Fitting a minibinder to a PepSY-like domain

How can two helices grip a patch of strands and loops where greasy side chains lie among polar groups and acids? Covering the hydrocarbon is favorable, but any polar group stripped of water needs a new partner. A 69-residue minibinder faces this problem on a putative beta-lactamase-inhibitor-like PepSY-like domain-containing protein from Flavobacteriales.

Target sequence: MKKIILGTGLFSLFAFTTVSCNNDDDTNTTQTVELNTLPTEGKNFVTTYFSGTEIARIEKHSPAKVDGTMYEVDFVNRDEVDFDQNGTWLKVEAEGNRPIPTGFILPSIVSYVKMNYPSLEIHQIERKYDGFELELTNDLDLIFNSTGEFIRIQP

Starting binder: SNLSEEEKKELIKILKEIQKDLMALMFDLEQLIVTSDGEMAEIYKEMEINTVKILKETYKILIEVERQL

A model of the two together, with the target as the first chain:
């Protein structure tokens, strides 16, 4: 039979009520948004460092997550970049064992990895309040301070 | 666990020595990888991945034993 629709008045009232209940979460919401919703800094980051892939989805969290994440950008190649409310990157990670772009990473961090782990690459980086946490392509985690000095391996 | 406080302290010491040895092995494997080719380099890369896995498991045990003190 066709779509609707049928008994539409009665079912519409029920359907509207159900939709309203689904739409009335008032604490934390996540919604798919367009690239124009990203702050300018985040848009510039994506176009500068991820021009070799396309965006699959952008999710906005209202309010931001506990770690400050307001926007999560998923790319078609399954890489991901998380941004805060200002468009500052908080986490960049690649799918599988692929490396991430390093052009936005403090040069001292990039140099430390190349010097000390010449067979490995940076797979993930996360901004912390007091520095950076990296994951290398063999799952080894490295901790750096906010000026890019190596602190320790974090197993 | 029914380990005494002294046994837990000794286990922590041993686990830290194991971590030191695993880090030294990581360094050796990096040198082997960059100086090897083909099948041997791939074998060393697999060994390195396994070494990191063991390092992570050792750390979980260390933290749990430290929590019990």
């Amino acid at each position: 039979m066709k779509k609707i629709i049928l008994g539409t008045g009665l079912f519409s009232l029920f359907a509207f009520t159900t939709v309203s209940c689904n739409n009335d979460d008032d604490t934390n919401t996540t919604q798919t948004v367009e690239l124009n919703t990203l702050p300018t800094e985040g848009k510039n980051f994506v176009t500068t460092y991820f021009s070799g892939t396309e965006i699959a989805r952008i999710e906005k969290h209202s309010p931001a997550k506990v770690d400050g994440t307001m926007y999560e950008v998923d790319f078609v190649n399954r890489d991901e970049v998380d941004f805060d409310q200002n468009g500052t990157w908080l986490k960049v990670e690649a799918e599988g064992n692929r490396p991430i772009p390093t052009g936005f990473i403090l040069p001292s961090i990039v140099s430390y990895v190349k010097m000390n782990y010449p067979s490995l690459e940076i797979h993930q980086i996360e901004r912390k309040y007091d520095g950076f946490e990296l994951e290398l392509t063999n799952d080894l985690d490295l901790i750096f301070n906010s000026t890019g000095e190596f602190i320790r391996i974090q197993p | 666990s029914n380990l005494s406080e002294e046994e837990k302290k000794e286990l922590i010491k041993i686990l830290k020595e194991i971590q030191k040895d695993l880090m030294a092995l990581m360094f050796d494997l990096e040198q082997l990888i960059v100086t090897s080719d083909g099948e041997m380099a791939e074998i060393y890369k697999e060994m390195e991945i396994n070494t990191v896995k063991i390092l992570k498991e050792t750390y979980k045990i260390l933290i749990e034993v430290e929590r019990q003190l």

All structures and outcomes here are computed, not measured. Each round mutates the baseline, meaning the best binder so far.

Binder Glu48, in helix 2, rests against target Leu120. Up, down, or flat: how does Glu48 to Tyr affect predicted binding? Down, by a lot. The variant has no reliable placement on the target, but the ring may be too bulky here.

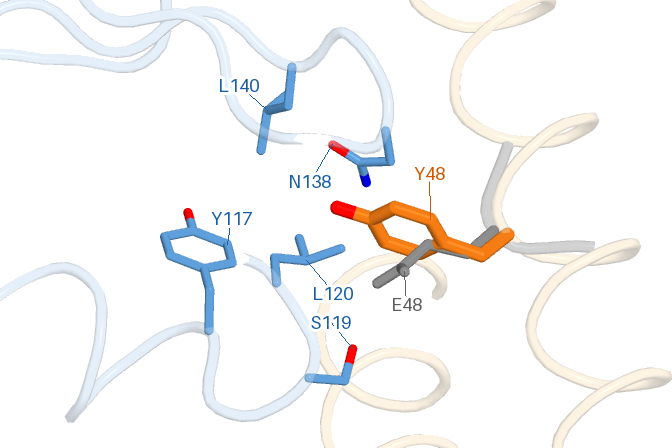
Glu48 to Tyr, overlaid on the baseline pose, with the old side chain gray, the new one orange, and target residues including Leu120 and Asn138 blue. Dashes in these pictures mark polar contacts in a single prediction; the description keeps to bonds found in a majority of the models.

Binder Glu30, in helix 1, touches target Tyr117 and Leu120 and hydrogen-bonds to Ser119's backbone and side chain. Binder Leu55, in helix 2, meets target Pro155. True or false: Glu30 to Arg with Leu55 to Ile is predicted to outperform the baseline. False, it falls far short. No dependable complex emerges. Arginine cannot accept hydrogen bonds as glutamate does, though either mutation could be responsible.

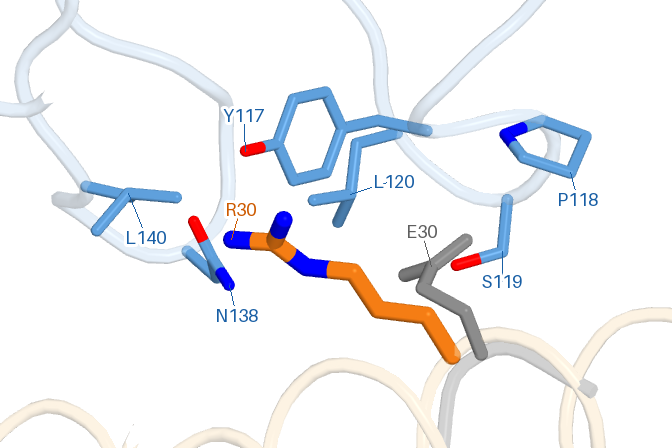
Glu30 to Arg, overlaid on the baseline pose near target Tyr117, Ser119 and Leu120.

Binder Leu55 and Lys56 both touch target Pro155, and the lysine also hydrogen-bonds to target Asp139's backbone. If we introduce Leu55 to Arg and Lys56 to Arg, does predicted binding go down? Yes, it drops. The binder's placement is uncertain. Adjacent arginines may suit the nonpolar proline poorly, but their effects cannot be separated.

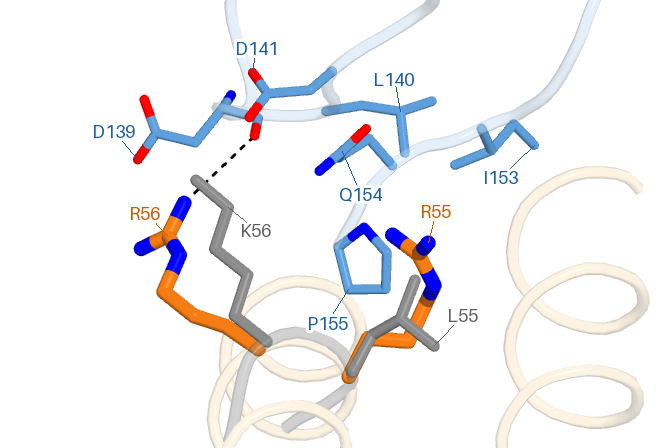
Leu55 to Arg and Lys56 to Arg, with target Asp139, Asp141 and Pro155.

Binder Met26, in helix 1, only grazes target Tyr117, Asn138 and Leu140. Does Met26 to Trp push predicted affinity up or down? Sharply down. There is no trustworthy structure to inspect, but the rigid indole may need more room than exists.

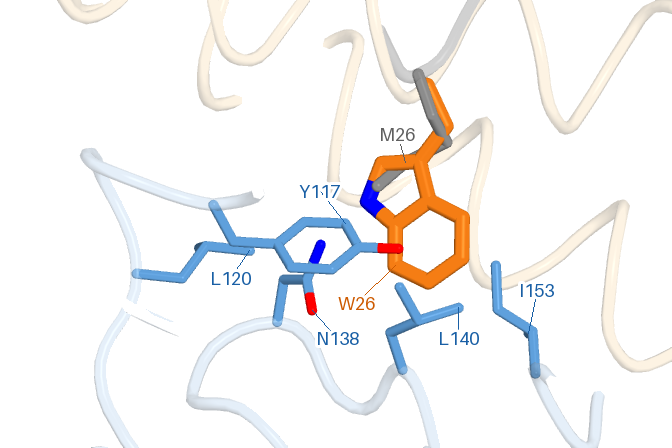
Met26 to Trp, overlaid on the baseline pose near target Tyr117, Asn138 and Leu140.

Binder Tyr59, in helix 2, lies against target Pro155. Does the Tyr59 to His variant lose or gain affinity? It gains predicted affinity and becomes the baseline. Histidine touches the same proline, so the contacts alone do not explain the gain. Its smaller polar ring may fit better.

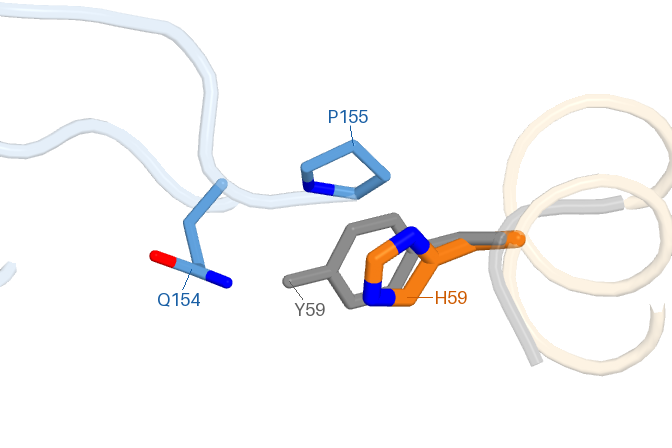
Tyr59 to His, with target Gln154 and Pro155.

Binder Glu30 now spans the target loop from Tyr117 to Leu120, while binder Val52, in helix 2, sits on target Asp139 and Leu140. Up, down, or flat: where do Glu30 to His and Val52 to Arg send predicted binding? Far down. The model finds no convincing arrangement. Lost loop hydrogen bonds and crowding at the strand are both plausible causes.

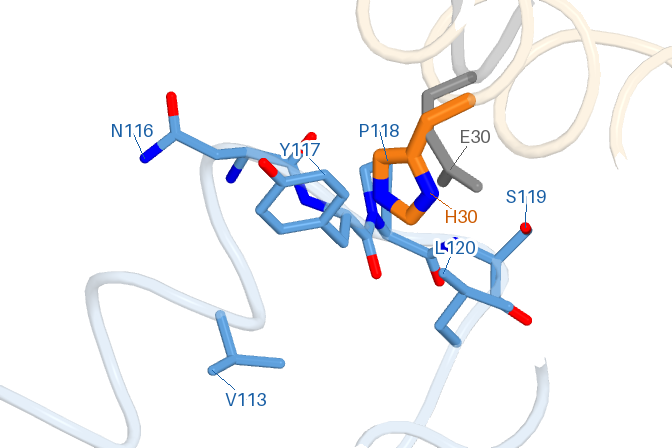
Glu30 to His, overlaid on the baseline pose near target Tyr117, Pro118 and Ser119.

Binder His59 contacts target Pro155. True or false: His59 to Phe is expected to bind better than the baseline. False, it underperforms. Phenylalanine reaches target Ile153 as well as Pro155, but binder Leu55 loses its contact with that proline. The new ring may gain its reach at a neighbor's expense.

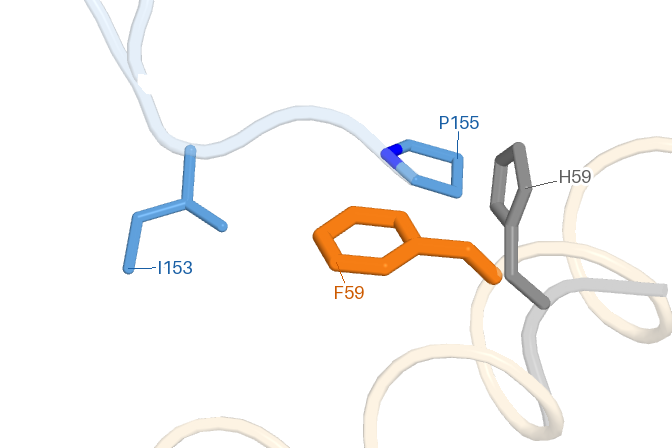
His59 to Phe, with target Ile153 and Pro155.

Binder Met23, in helix 1, nestles against target Ile153 and Pro155. If we introduce Met23 to Trp, does modelled binding go down? Yes, steeply. The complex is too uncertain to read, but a flexible methionine probably follows this surface better than a broad ring.

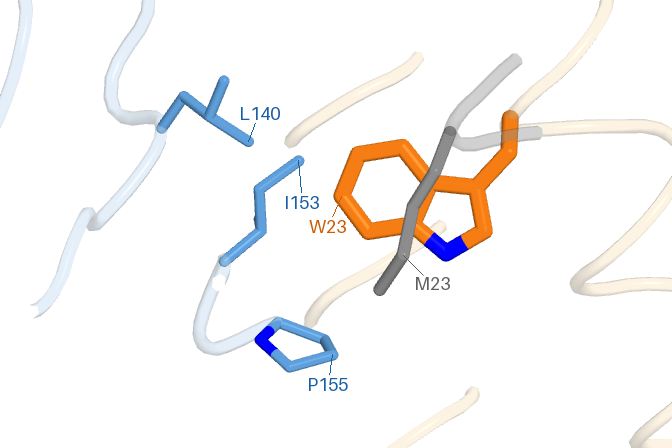
Met23 to Trp, with target Leu140, Ile153 and Pro155.

Binder Met26 still only brushes target Tyr117, Asn138 and Leu140. Would you expect Met26 to Ile to push affinity up or down? Up, in the prediction, and the mutation joins the baseline. Isoleucine settles against target Leu140, and binder Gln19 picks up target Pro155. A compact, branched side chain seems to fill a space that tryptophan overfills.

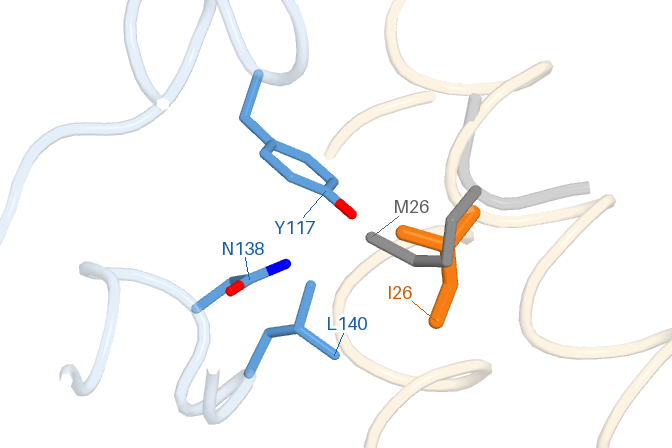
Met26 to Ile, with target Tyr117, Asn138 and Leu140.

In helix 1, binder Ile33 touches target Ser119 and binder Val34 touches target Pro118. Does Ile33 to Thr with Val34 to Trp lose or gain predicted affinity? It loses heavily. Threonine hardly reaches the serine, while tryptophan stays on the proline. New hydrogen bonds link binder Gln31 to target Asn116's backbone and binder Glu48 to target Asn138. They apparently cannot offset a poorer fit on the loop, which could stem from either mutation.

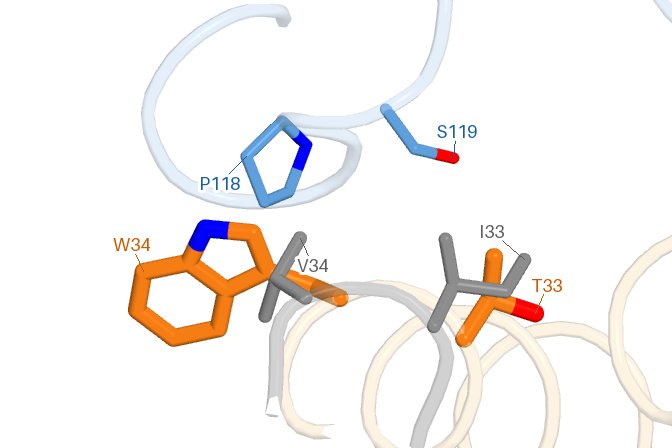
Ile33 to Thr and Val34 to Trp, with target Pro118 and Ser119.

Binder Glu30 hydrogen-bonds to target Ser119, while binder Glu48 now just skims target Ser119, Leu120 and Asn138. Up, down, or flat: what do Glu30 to Thr and Glu48 to Leu do to computed binding? Down, a long way. No clear binding mode remains. Threonine may be too short to reach the serine, though the leucine could also contribute.

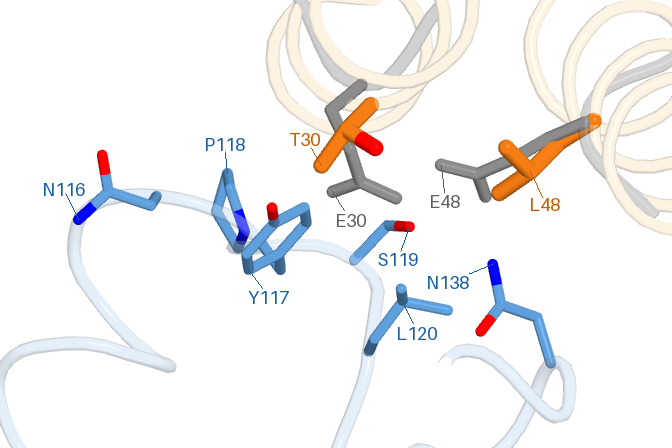
Glu30 to Thr and Glu48 to Leu, overlaid on the baseline pose near target Ser119, Leu120 and Asn138.

Binder Val52 still covers target Asp139 and Leu140. True or false: Val52 to Arg alone beats the baseline in predicted binding. False, it does far worse. The binder cannot be placed with confidence. Despite the nearby acid, a long charged chain probably cannot fit where valine sits.

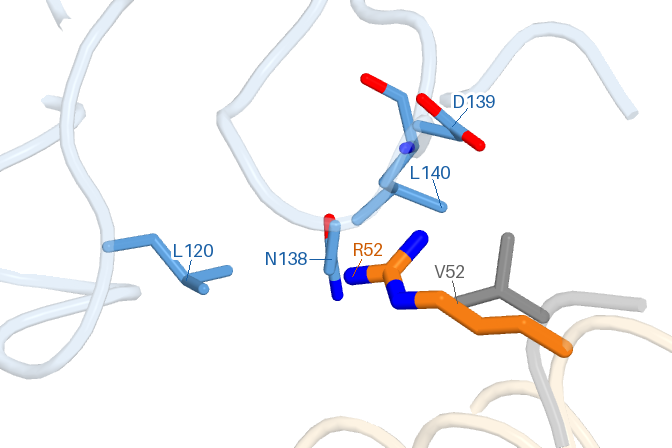
Val52 to Arg, overlaid on the baseline pose near target Asp139 and Leu140.

Binder Glu48 lies at the fringe of target Ser119, Leu120 and Asn138. If we introduce Glu48 to Phe, does predicted binding go down? Yes, it plunges. As with tyrosine, no reliable complex results, suggesting that the trouble is the ring they share rather than tyrosine's hydroxyl.

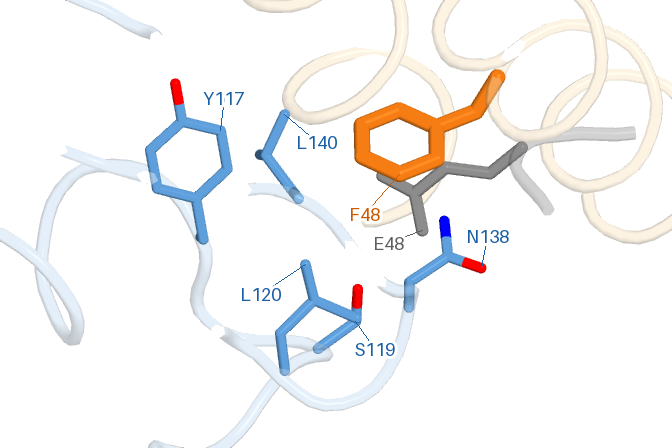
Glu48 to Phe, with target Ser119, Leu120 and Asn138.

Consider binder Val52 again, on target Asp139 and Leu140. Does Val52 to Leu move computed affinity up or down? Down. Leucine keeps target Leu140 but trades Asp139 for Asn138, and binder Gln19 loses target Pro155. Even one extra carbon may shift the binder, though it costs less than arginine does.

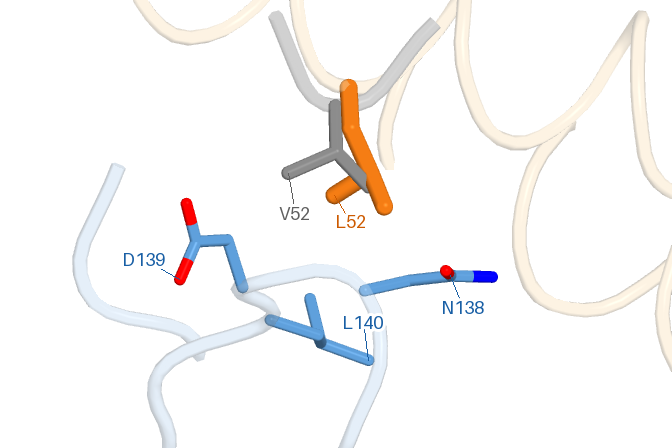
Val52 to Leu, with target Asn138, Asp139 and Leu140.

Binder Glu30 holds the target's Ser119 loop, and binder Leu55 leans on target Pro155. Does Glu30 to His with Leu55 to Lys lose or gain predicted affinity? It loses a great deal, leaving no credible placement. Every variant lacking Glu30 has fared badly, but each carries a second mutation, so its importance remains an inference.

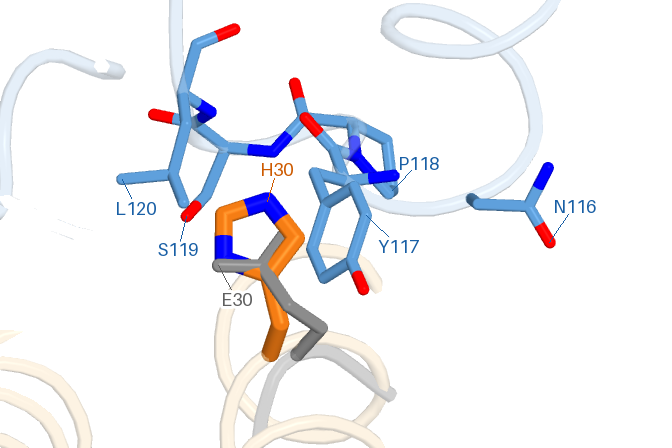
Glu30 to His, overlaid on the baseline pose near target Tyr117, Ser119 and Leu120.

Binder Phe27, in helix 1, grazes target Asn116, and binder Glu48 makes only glancing contact with target Ser119, Leu120 and Asn138. Up, down, or flat: how do Phe27 to Lys and Glu48 to Gln affect predicted binding? Up, and both enter the baseline. Glutamine hydrogen-bonds to target Asn138, which binder Ile49 now also touches. The lysine merely brushes target Tyr117, and binder Glu30 loses target Leu120. A neutral amide may partner the asparagine well, but neither mutation can take sole credit.

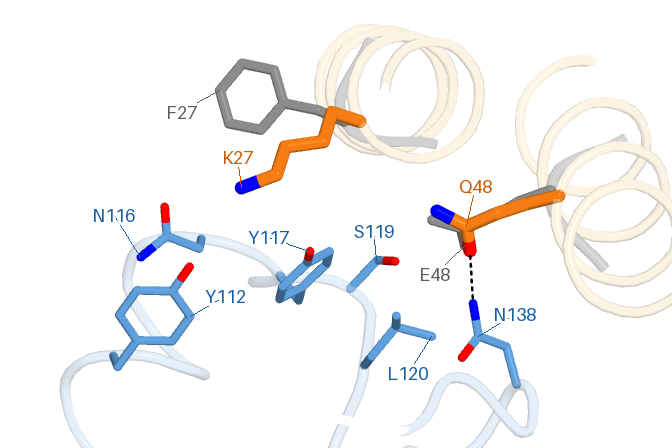
Phe27 to Lys and Glu48 to Gln, with target Asn116, Tyr117 and Asn138.

The best design overall carries Met26 to Ile, Phe27 to Lys, Glu48 to Gln and Tyr59 to His. It is predicted to bind far better than the start, with a confidently modelled interface.

Final binder: SNLSEEEKKELIKILKEIQKDLMALIKDLEQLIVTSDGEMAEIYKEMQINTVKILKETHKILIEVERQL

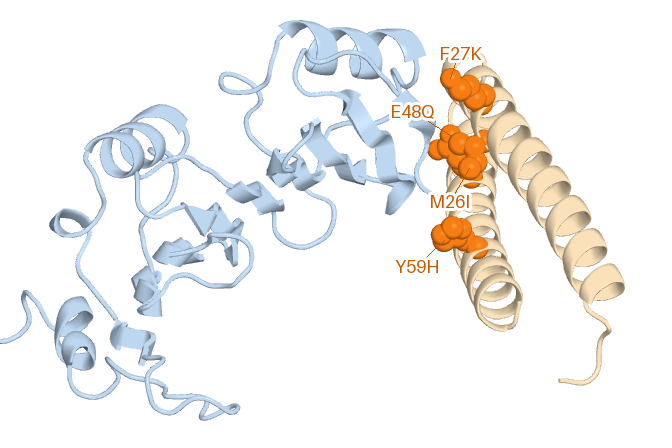
The final complex, with the target pale blue, the binder pale orange, and side chains that differ from the start as orange spheres.

The predictions favor modestly sized nonpolar side chains on the target's strands: binder Met23 on target Ile153, and binder Ile26 and Val52 on target Leu140. Binder Gln19, Met23, Leu55 and His59 surround target Pro155, with histidine preferred over tyrosine or phenylalanine. Binder Ile33 and Val34 cover target Ser119 and Pro118.

Around this packing, they favor matched polar partners: binder Glu30 for target Ser119, binder Gln48 for target Asn138, and binder Lys56 for target Asp139's backbone and a salt bridge with target Asp141. They argue against tryptophan at binder positions 23 and 26, aromatic rings at 48, longer side chains at 52 and, less directly, any replacement of Glu30.